Researcher: How does the starting antibody Fv sit on its target, a VCBS repeat-containing protein from Dialister?

Target: MSHTGKITAVLAGLAFLSGGLSASASDGMHYVAAENRFLGPEISCELSEEAGDTAVKTALIEGLEIPQKELSGTRWYYDYVDLSGTGERDVLALLSGPWFSGTGGDTLVWLVSDGNGWKVHQTLTLVRSPVIAADLSGNGRKSLIVYRAGGGTRGMWVELDQVQQENDEYLFTTVNDGVKAPDLGTLKGTALFADDMILDQMTGSYKTLG

Starting design: VH: QVQLQESGPGLVAPSQSLSITCTVSGFSLILFEINWVRQPPGKGLEWLGMILSGRLTFYNSALKSRLSISKDNSKSQVFLKMNSLHTDDTARYYCARGYMPQINYWGQGTTVTVSS VL: DIVLTQSPASLSASVGETVTITCRASGNINKYLAWYQQKQGKSPQLLVYYFDKRADGVPSRFSGSGSGTQYSLKINSLQPDDFGSYYCQHTSQTITFGGGTKLEIK

Backbone model:
Amino acid sequence: MSHTGKITAVLAGLAFLSGGLSASASDGMHYVAAENRFLGPEISCELSEEAGDTAVKTALIEGLEIPQKELSGTRWYYDYVDLSGTGERDVLALLSGPWFSGTGGDTLVWLVSDGNGWKVHQTLTLVRSPVIAADLSGNGRKSLIVYRAGGGTRGMWVELDQVQQENDEYLFTTVNDGVKAPDLGTLKGTALFADDMILDQMTGSYKTLG
Amino acid sequence: QVQLQESGPGLVAPSQSLSITCTVSGFSLILFEINWVRQPPGKGLEWLGMILSGRLTFYNSALKSRLSISKDNSKSQVFLKMNSLHTDDTARYYCARGYMPQINYWGQGTTVTVSS
Amino acid sequence: DIVLTQSPASLSASVGETVTITCRASGNINKYLAWYQQKQGKSPQLLVYYFDKRADGVPSRFSGSGSGTQYSLKINSLQPDDFGSYYCQHTSQTITFGGGTKLEIK
């Protein structure tokens, strides 16, 4: 069951631990403590799943050919999310560690059901949490809005839209090469992986693939 | 097993365009990124650019105006195009598979000589 | 963009010696550094990633170290097969290689 719930209690805890998030949300903006970022009032926050789904974990390890020695060093966060608008949920997983990360970000993985478990459908590198899922077209099919920065490059929010391929499958692609970004102040959507990942690292309170 | 094979023109005249095809097997271009790297004779490695699963591309800033990377997922092929060639573009050209932060599978490379 | 400066540019050493190659980044790269070996006439091969993790099949006589902007590759007890060129590499939104170090037999 996904956590599409209220951020109110979580934000209070997150705000004090990151030190920079004691600021009020009086103008309707939300902070994500791990990113110290302002999100608009119509963007709800969803924490990642606390328990490691074994089928998701197995699909990640096998589908991405992850070396055995990297499993314990790979942190992962995941959420169930309705990307098609049909009510059927997919998995988005964010992987961080020596195999999957650089100064430009981490690796996002899209998994779809294959009837017996999960199958890796697409990977997207250079992704930072949170990942905002939003129905920009109004037809239920979600776009992703992600923040890209690093390597001296100026940060910006980038839109990734689902584009249907010749085989009828959808893939996330960039609509604009970092030019068109939705106004986060009015955007309606869900910020996935809204965990305080800095706090998780400090306390050792995170999942690994090991 | 993971394999990458470059196929290019060998000899090209200055001011013309270079086209190289990387044919891959043993993995899906939807799951892994492909990098292009070149090495002039007797010199070091120079990264040219990469193409990600979602067709997002990144290029070496010094060469960006002359480079284009594209792919055909169904044919398992990645394409490098470079315009306005100079003799300094003479090099061995590699395609290589990687995840950040490393490139762990390399093709054998193909040599391109730019000469009149 | 991050610039990687390798030193020395070339190095002569005998079988059995221990050598160290350095890579300096123009800014903090937080241990996101890889090392590659390229033997004459061959493609590069990954040796080390994330500053000190050896790729599969790489002998333990190769070791990486460093932090911040300063990184090193150490090769203990050089073997004949170790002579060739070595490159450091960093990944951000783009990829940067160091200028290389040629290791030759003395």
């Amino acid at each position: 069951m996904s956590h599409t719930g209220k951020i109110t209690a979580v934000l209070a805890g997150l705000a004090f631990l990151s030190g920079g998030l004691s600021a009020s949300a009086s103008d309707g903006m939300h902070y994500v403590a791990a990113e110290n970022r302002f999100l608009g009032p119509e963007i709800s926050c969803e924490l990642s799943e606390e328990a490691g789904d074994t089928a998701v974990k197995t699909a990640l390890i096998e589908g991405l050919e992850i070396p055995q020695k990297e499993l314990s060093g790979t942190r992962w966060y995941y959420d169930y999310v309705d990307l098609s608008g049909t009510g059927e949920r997919d998995v988005l997983a964010l992987l961080s560690g020596p195999w999957f990360s650089g100064t430009g970000g981490d690796t996002l993985v899209w998994l779809v059901s294959d009837g017996n478990g999960w199958k890796v459908h697409q990977t997207l590198t250079l992704v930072r949490s949170p990942v905002i899922a939003a129905d920009l077209s109004g037809n239920g099919r979600k776009s992703l809005i992600v923040y890209r920065a690093g390597g001296g490059t100026r940060g910006m929010w980038v839109e990734l839209d689902q584009v249907q391929q010749e085989n009828d499958e959808y893939l996330f692609t960039t609509v604009n090469d970092g030019v068109k970004a939705p106004d986060l102040g009015t955007l309606k959507g869900t910020a996935l992986f809204a965990d305080d990942m800095i706090l998780d690292q400090m306390t050792g309170s995170y999942k690994t693939l090991g | 097993q993971v394999q990458l094979q470059e196929s290019g023109p060998g000899l090209v005249a200055p001011s013309q365009s270079l086209s190289i095809t990387c044919t891959v097997s043993g993995f899906s271009l939807i799951l892994f990124e492909i990098n292009w790297v070149r090495q002039p004779p007797g010199k070091g490695l120079e990264w040219l650019g990469m193409i990600l699963s979602g067709r997002l591309t990144f290029y070496n800033s010094a060469l960006k105006s002359r480079l284009s990377i594209s792919k055909d997922n169904s044919k398992s092929q990645v394409f490098l195009k470079m315009n306005s060639l100079h003799t300094d573009d003479t090099a061995r050209y590699y395609c290589a598979r990687g995840y950040m932060p490393q490139i762990n599978y390399w093709g054998q490379g193909t040599t391109v000589t730019v000469s009149s | 963009d991050i610039v990687l400066t390798q030193s020395p540019a070339s190095l002569s050493a005998s079988v059995g010696e221990t050598v160290t190659i350095t890579c300096r980044a123009s800014g903090n790269i937080n241990k996101y550094l890889a090392w590659y070996q390229q033997k004459q006439g061959k493609s590069p091969q990954l040796l080390v990633y994330y500053f000190d993790k050896r790729a599969d099949g790489v002998p333990s006589r190769f070791s990486g170290s460093g932090s911040g902007t300063q990184y090193s590759l150490k090769i203990n007890s050089l073997q004949p097969d170790d002579f060739g060129s070595y490159y450091c590499q960093h990944t951000s939104q783009t990829i940067t290689f160091g200028g290389g170090t040629k290791l030759e037999i003395k």

Modeller: All structures and binding outcomes here are computed predictions, with no experimental measurement behind them. Numbering is sequential along each chain; H: and L: mark the binder's heavy and light chains, and unprefixed residues are the target's.

CDR-H1 lies along the strand from Val120 to Leu126, and CDR-H2 reaches Thr174. CDR-H3 and the light chain cover the loop from Pro98 to Thr103, while the light chain also meets helical Lys69 and Glu70.

Researcher: What does H:L56Q/L:Y49V/L:Q93Y do?

Modeller: It leaves predicted binding about the same. H:Gln56 adds a hydrogen bond to Arg148, and L:Tyr93 packs against Gly104 and Leu126 and bonds to the Ala149 backbone. However, L:Val49 loses the tyrosine's Glu70 bond and Trp99 packing, so gains and losses may cancel. The start remains the incumbent.

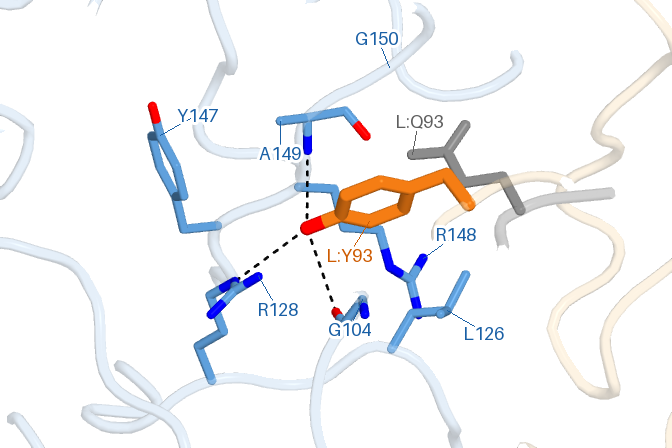
L:Q93Y near Gly104, Leu126 and Ala149, with the old side chain gray, the new one orange and target residues blue. Each close-up shows one of several predicted models, with close polar atoms joined by dashes; only those that persist from model to model count as bonds in the text.

Researcher: And H:F32G?

Modeller: Predicted binding hardly moves. Removing the ring ends its packing on Glu65, and the H:Arg97 salt bridge to that residue also goes, suggesting Glu65 contributes little. A new backbone bond between H:Ile30 and Thr123 may compensate.

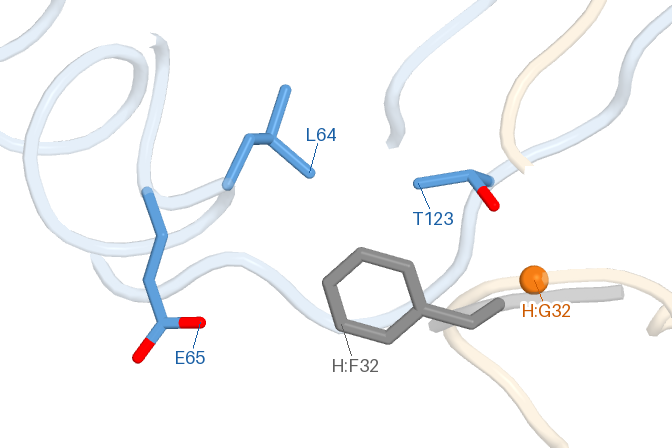
H:F32G beside Leu64, Glu65 and Thr123.

Researcher: What about H:G26L/H:M50N/H:R97K?

Modeller: This mutant is predicted to be roughly neutral. None of the new residues holds a steady target contact, and H:Lys97, although still positive, drops the Glu65 salt bridge, which again looks dispensable.

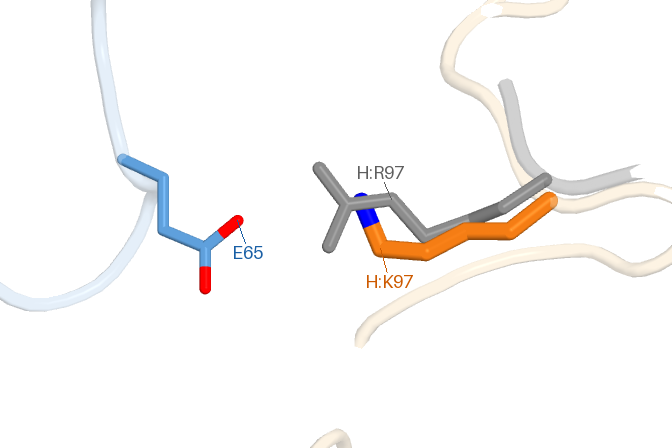
H:R97K beside Glu65.

Researcher: How does H:L31N/H:N104M fare?

Modeller: It is predicted to impair binding severely. Polar H:Asn31 keeps the backbone bond to Thr123 but loses leucine's packing on Val120 and Gln122, and H:Ile30 and H:Ser53 also release Gln122. H:Met104 gives up only a faint touch on Trp99. A loosened grip on the strand is the likelier cause, though neither mutation is isolated.

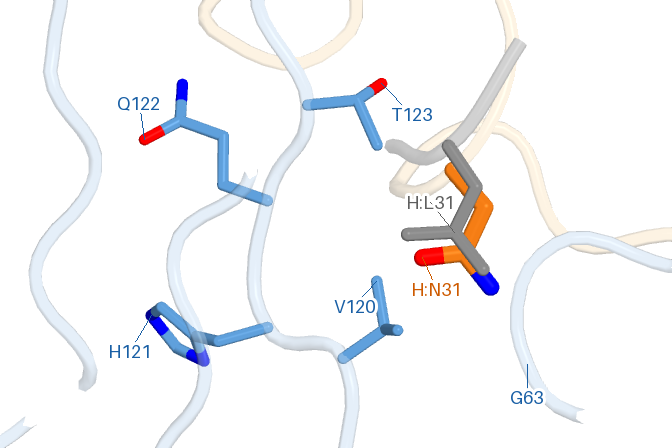
H:L31N near Val120, Gln122 and Thr123.

Researcher: What comes of H:M100P/H:N104Q?

Modeller: Little change in binding is expected. Proline surrenders methionine's packing against Ser101, Thr125 and Leu126, while the longer H:Gln104 settles against Trp99, perhaps offsetting the loss.

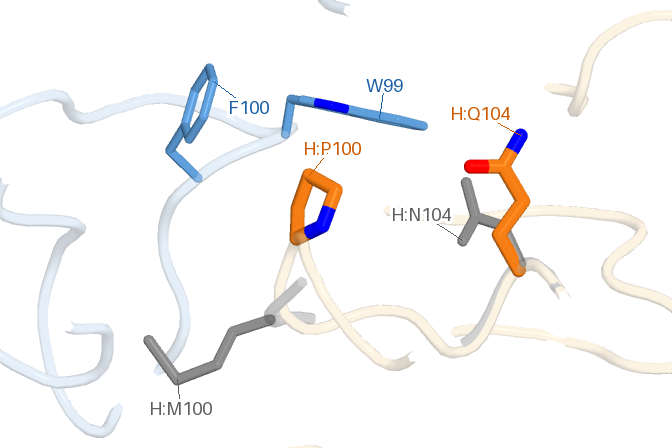
H:M100P/H:N104Q near Trp99 and Phe100, with the old binder overlaid on the new pose.

Researcher: And H:M100R/L:Y49L/L:S92L?

Modeller: These are predicted to diminish binding greatly. The mutant cannot be placed reliably on the target, so its contacts offer no explanation. Putting a bulky charge where methionine meets Leu126 could be costly, but that is conjecture.

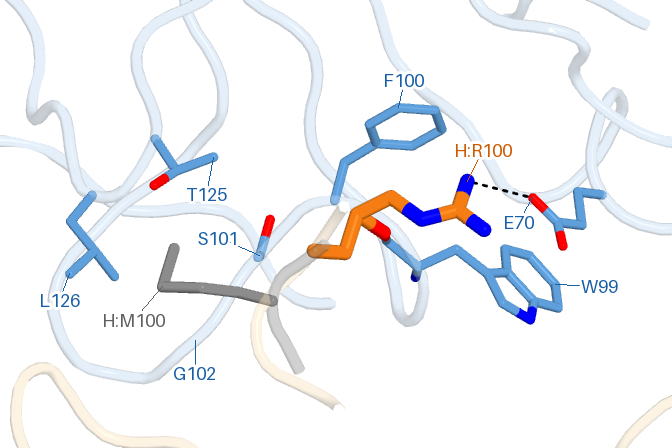
H:M100R with Ser101, Thr125 and Leu126.

Researcher: What about H:I30T/L:Y32D?

Modeller: The pair is predicted to improve binding and becomes the incumbent. H:Thr30 retains isoleucine's Leu171 packing and adds hydrogen bonds to the His121 and Thr123 backbones. L:Asp32 trades broad aromatic packing on the loop for a bond to the Thr103 backbone. Small polar side chains plausibly suit these exposed backbone groups, though the credit cannot be divided.

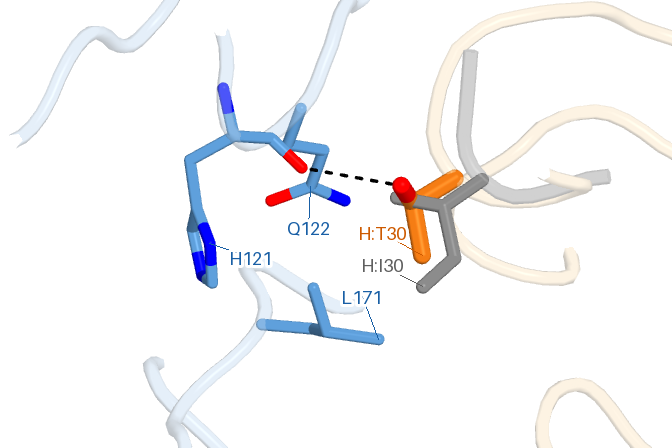
H:I30T near His121, Gln122 and Leu171.

Researcher: How does H:Y99G/L:D32S/L:Y49H compare with that?

Modeller: It is predicted to impair binding sharply. H:Gly99 has no ring to lay against Trp99 and Phe100, and L:Ser32 loses the Thr103 bond. L:His49 preserves the Glu70 bond but packs less widely. Weakening the hold on the loop from both chains probably explains the drop.

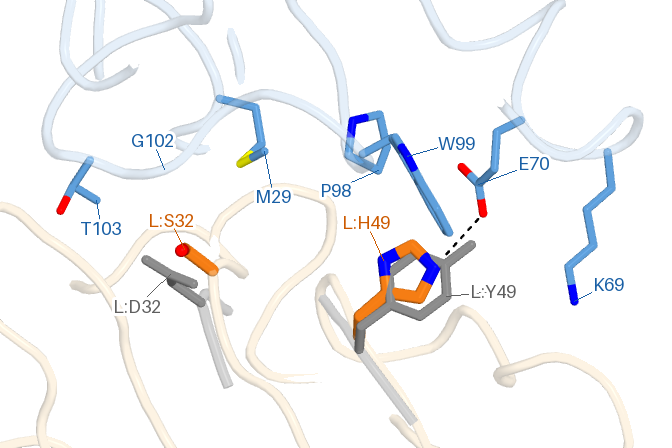
L:Y49H/L:D32S near Glu70, Pro98, Trp99 and Thr103.

Researcher: What does H:G54D do?

Modeller: It is predicted to boost binding, and is carried forward. Glycine at this CDR-H2 position offers only a backbone bond to Thr174. Aspartate keeps it, adds further hydrogen bonding to Thr174, packs against Leu124, Leu160 and Thr173, and forms a salt bridge with Arg148. It appears to fill unused space while supplying a complementary charge.

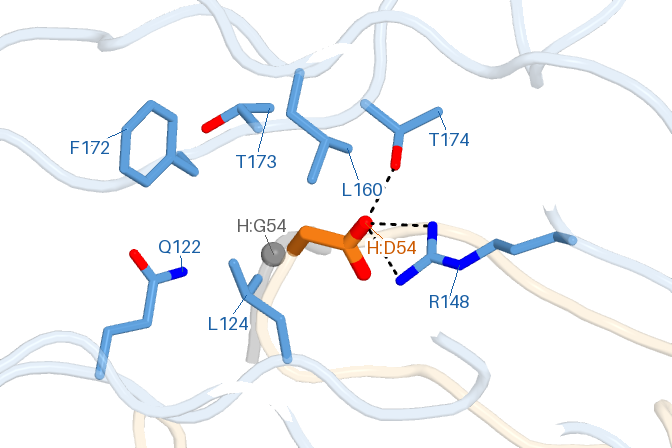
H:G54D among Leu124, Arg148, Leu160 and Thr174.

Researcher: And H:T30I/H:D54N?

Modeller: Together they are predicted to diminish binding substantially. H:Ile30 loses the His121 bond. H:Asn54 resembles aspartate in shape but is neutral, and loses the Arg148 salt bridge along with packing on Leu160 and Thr173. That points to the charge, although the reversion at H:30 may contribute.

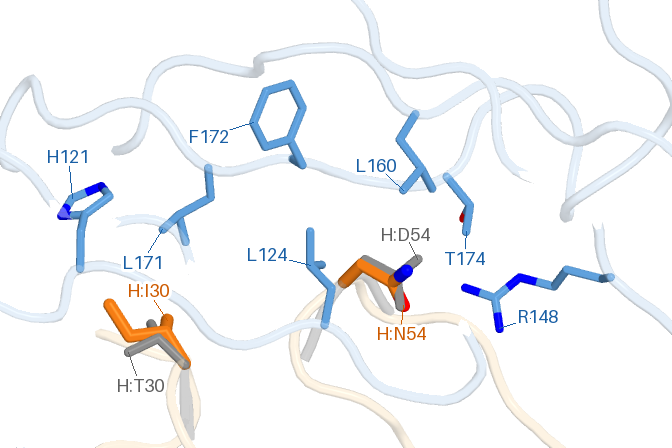
H:D54N/H:T30I near His121, Arg148, Leu171 and Thr174.

Researcher: What happens with H:L56S/H:M100G/H:Y105G?

Modeller: This mutant is predicted to improve binding and takes over as incumbent. H:Ser56 exchanges leucine's packing on Arg148, Thr174 and Asp177 for a hydrogen bond to Arg148, which may suit that polar patch. H:Gly100 loses the Leu126 packing, H:Gly105 loses a marginal Glu65 contact, and H:Thr30 lets go of His121. With so much removed, the contacts do not fully explain the gain.

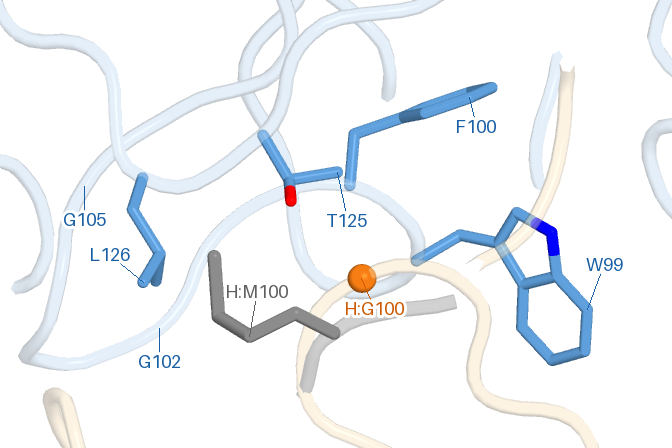
H:M100G near Trp99, Phe100, Thr125 and Leu126.

Researcher: How about H:L31I/L:D32E/L:S92D?

Modeller: Modelled binding stays about level, so the incumbent stands. H:Ile31 remains a hydrophobic partner for the strand, now at Val120 and Thr123. The longer L:Glu32 loses its hydrogen bonding to Thr103, while L:Asp92 gains a bond to the Gly151 backbone, possibly an even trade.

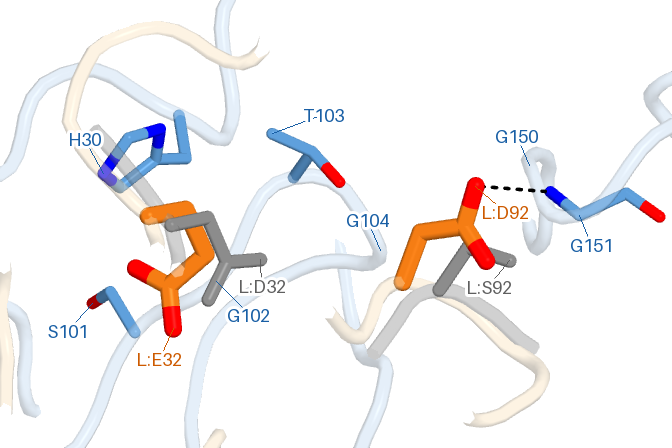
L:S92D/L:D32E near Gly102, Thr103, Gly150 and Gly151.

Researcher: And H:T57G/H:Y99R/L:Y50I?

Modeller: They are predicted neither to boost nor to diminish binding appreciably. H:Arg99 leaves Trp99 and Phe100 but packs against Leu64 and bonds to its backbone, which may compensate. L:Ile50 covers Pro98 as tyrosine does, and H:Gly57 forfeits only a glancing contact with Asp177.

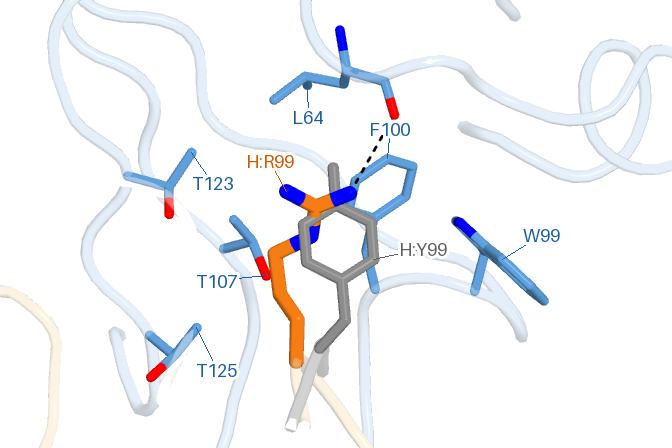
H:Y99R near Leu64, Trp99 and Phe100.

Researcher: What does H:S56D do?

Modeller: Predicted binding is essentially unchanged, and serine stays. Aspartate turns the Arg148 hydrogen bond into a salt bridge and rests against Thr174. Since H:Asp54 already pairs with Arg148, more negative charge may add little.

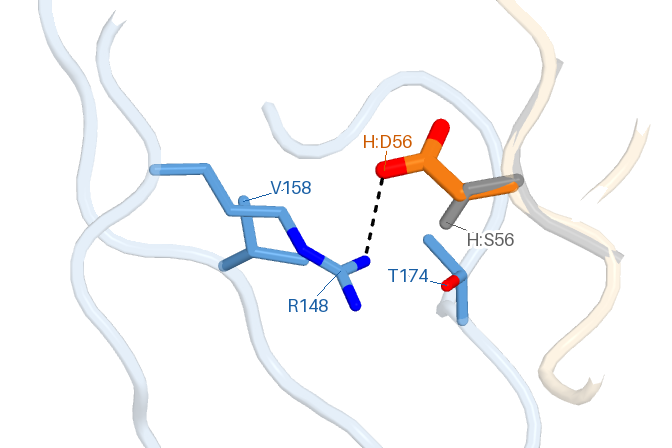
H:S56D beside Arg148, Val158 and Thr174.

Researcher: Which design is best overall?

Modeller: The incumbent, carrying H:I30T/H:G54D/H:L56S/H:M100G/H:Y105G/L:Y32D, is predicted to bind far better than the start.

Final design: VH: QVQLQESGPGLVAPSQSLSITCTVSGFSLTLFEINWVRQPPGKGLEWLGMILSDRSTFYNSALKSRLSISKDNSKSQVFLKMNSLHTDDTARYYCARGYGPQINGWGQGTTVTVSS VL: DIVLTQSPASLSASVGETVTITCRASGNINKDLAWYQQKQGKSPQLLVYYFDKRADGVPSRFSGSGSGTQYSLKINSLQPDDFGSYYCQHTSQTITFGGGTKLEIK

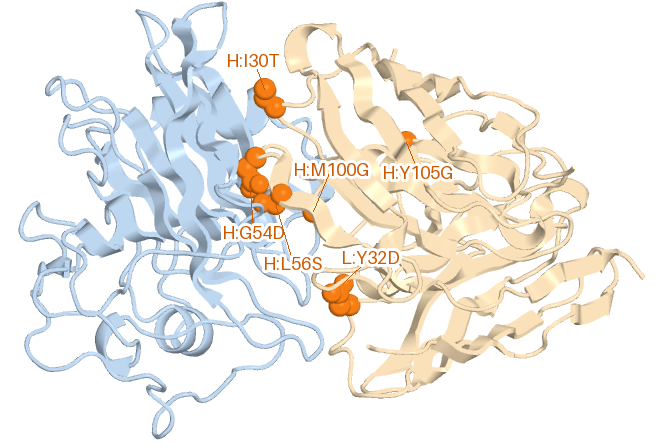
The whole final complex, with the target pale blue, the binder pale orange and side chains that differ from the start as orange spheres.

Researcher: What does this target want from a binder?

Modeller: The predictions most clearly favor aspartate at H:54, facing Arg148. They also favor small polar residues at H:30, H:56 and L:32, and glycine at H:100 and H:105, although that evidence comes from combined mutations. H:31 appears to need a hydrophobic side chain against the strand, and H:99 a large one that reaches Trp99 and Phe100, or Leu64. Contacts with Glu65 seem optional.

The combinations to avoid are those that neutralize H:54, make H:31 polar, shrink H:99 and L:32 together, or put arginine at H:100 alongside leucines at L:49 and L:92; each is predicted to impair binding greatly.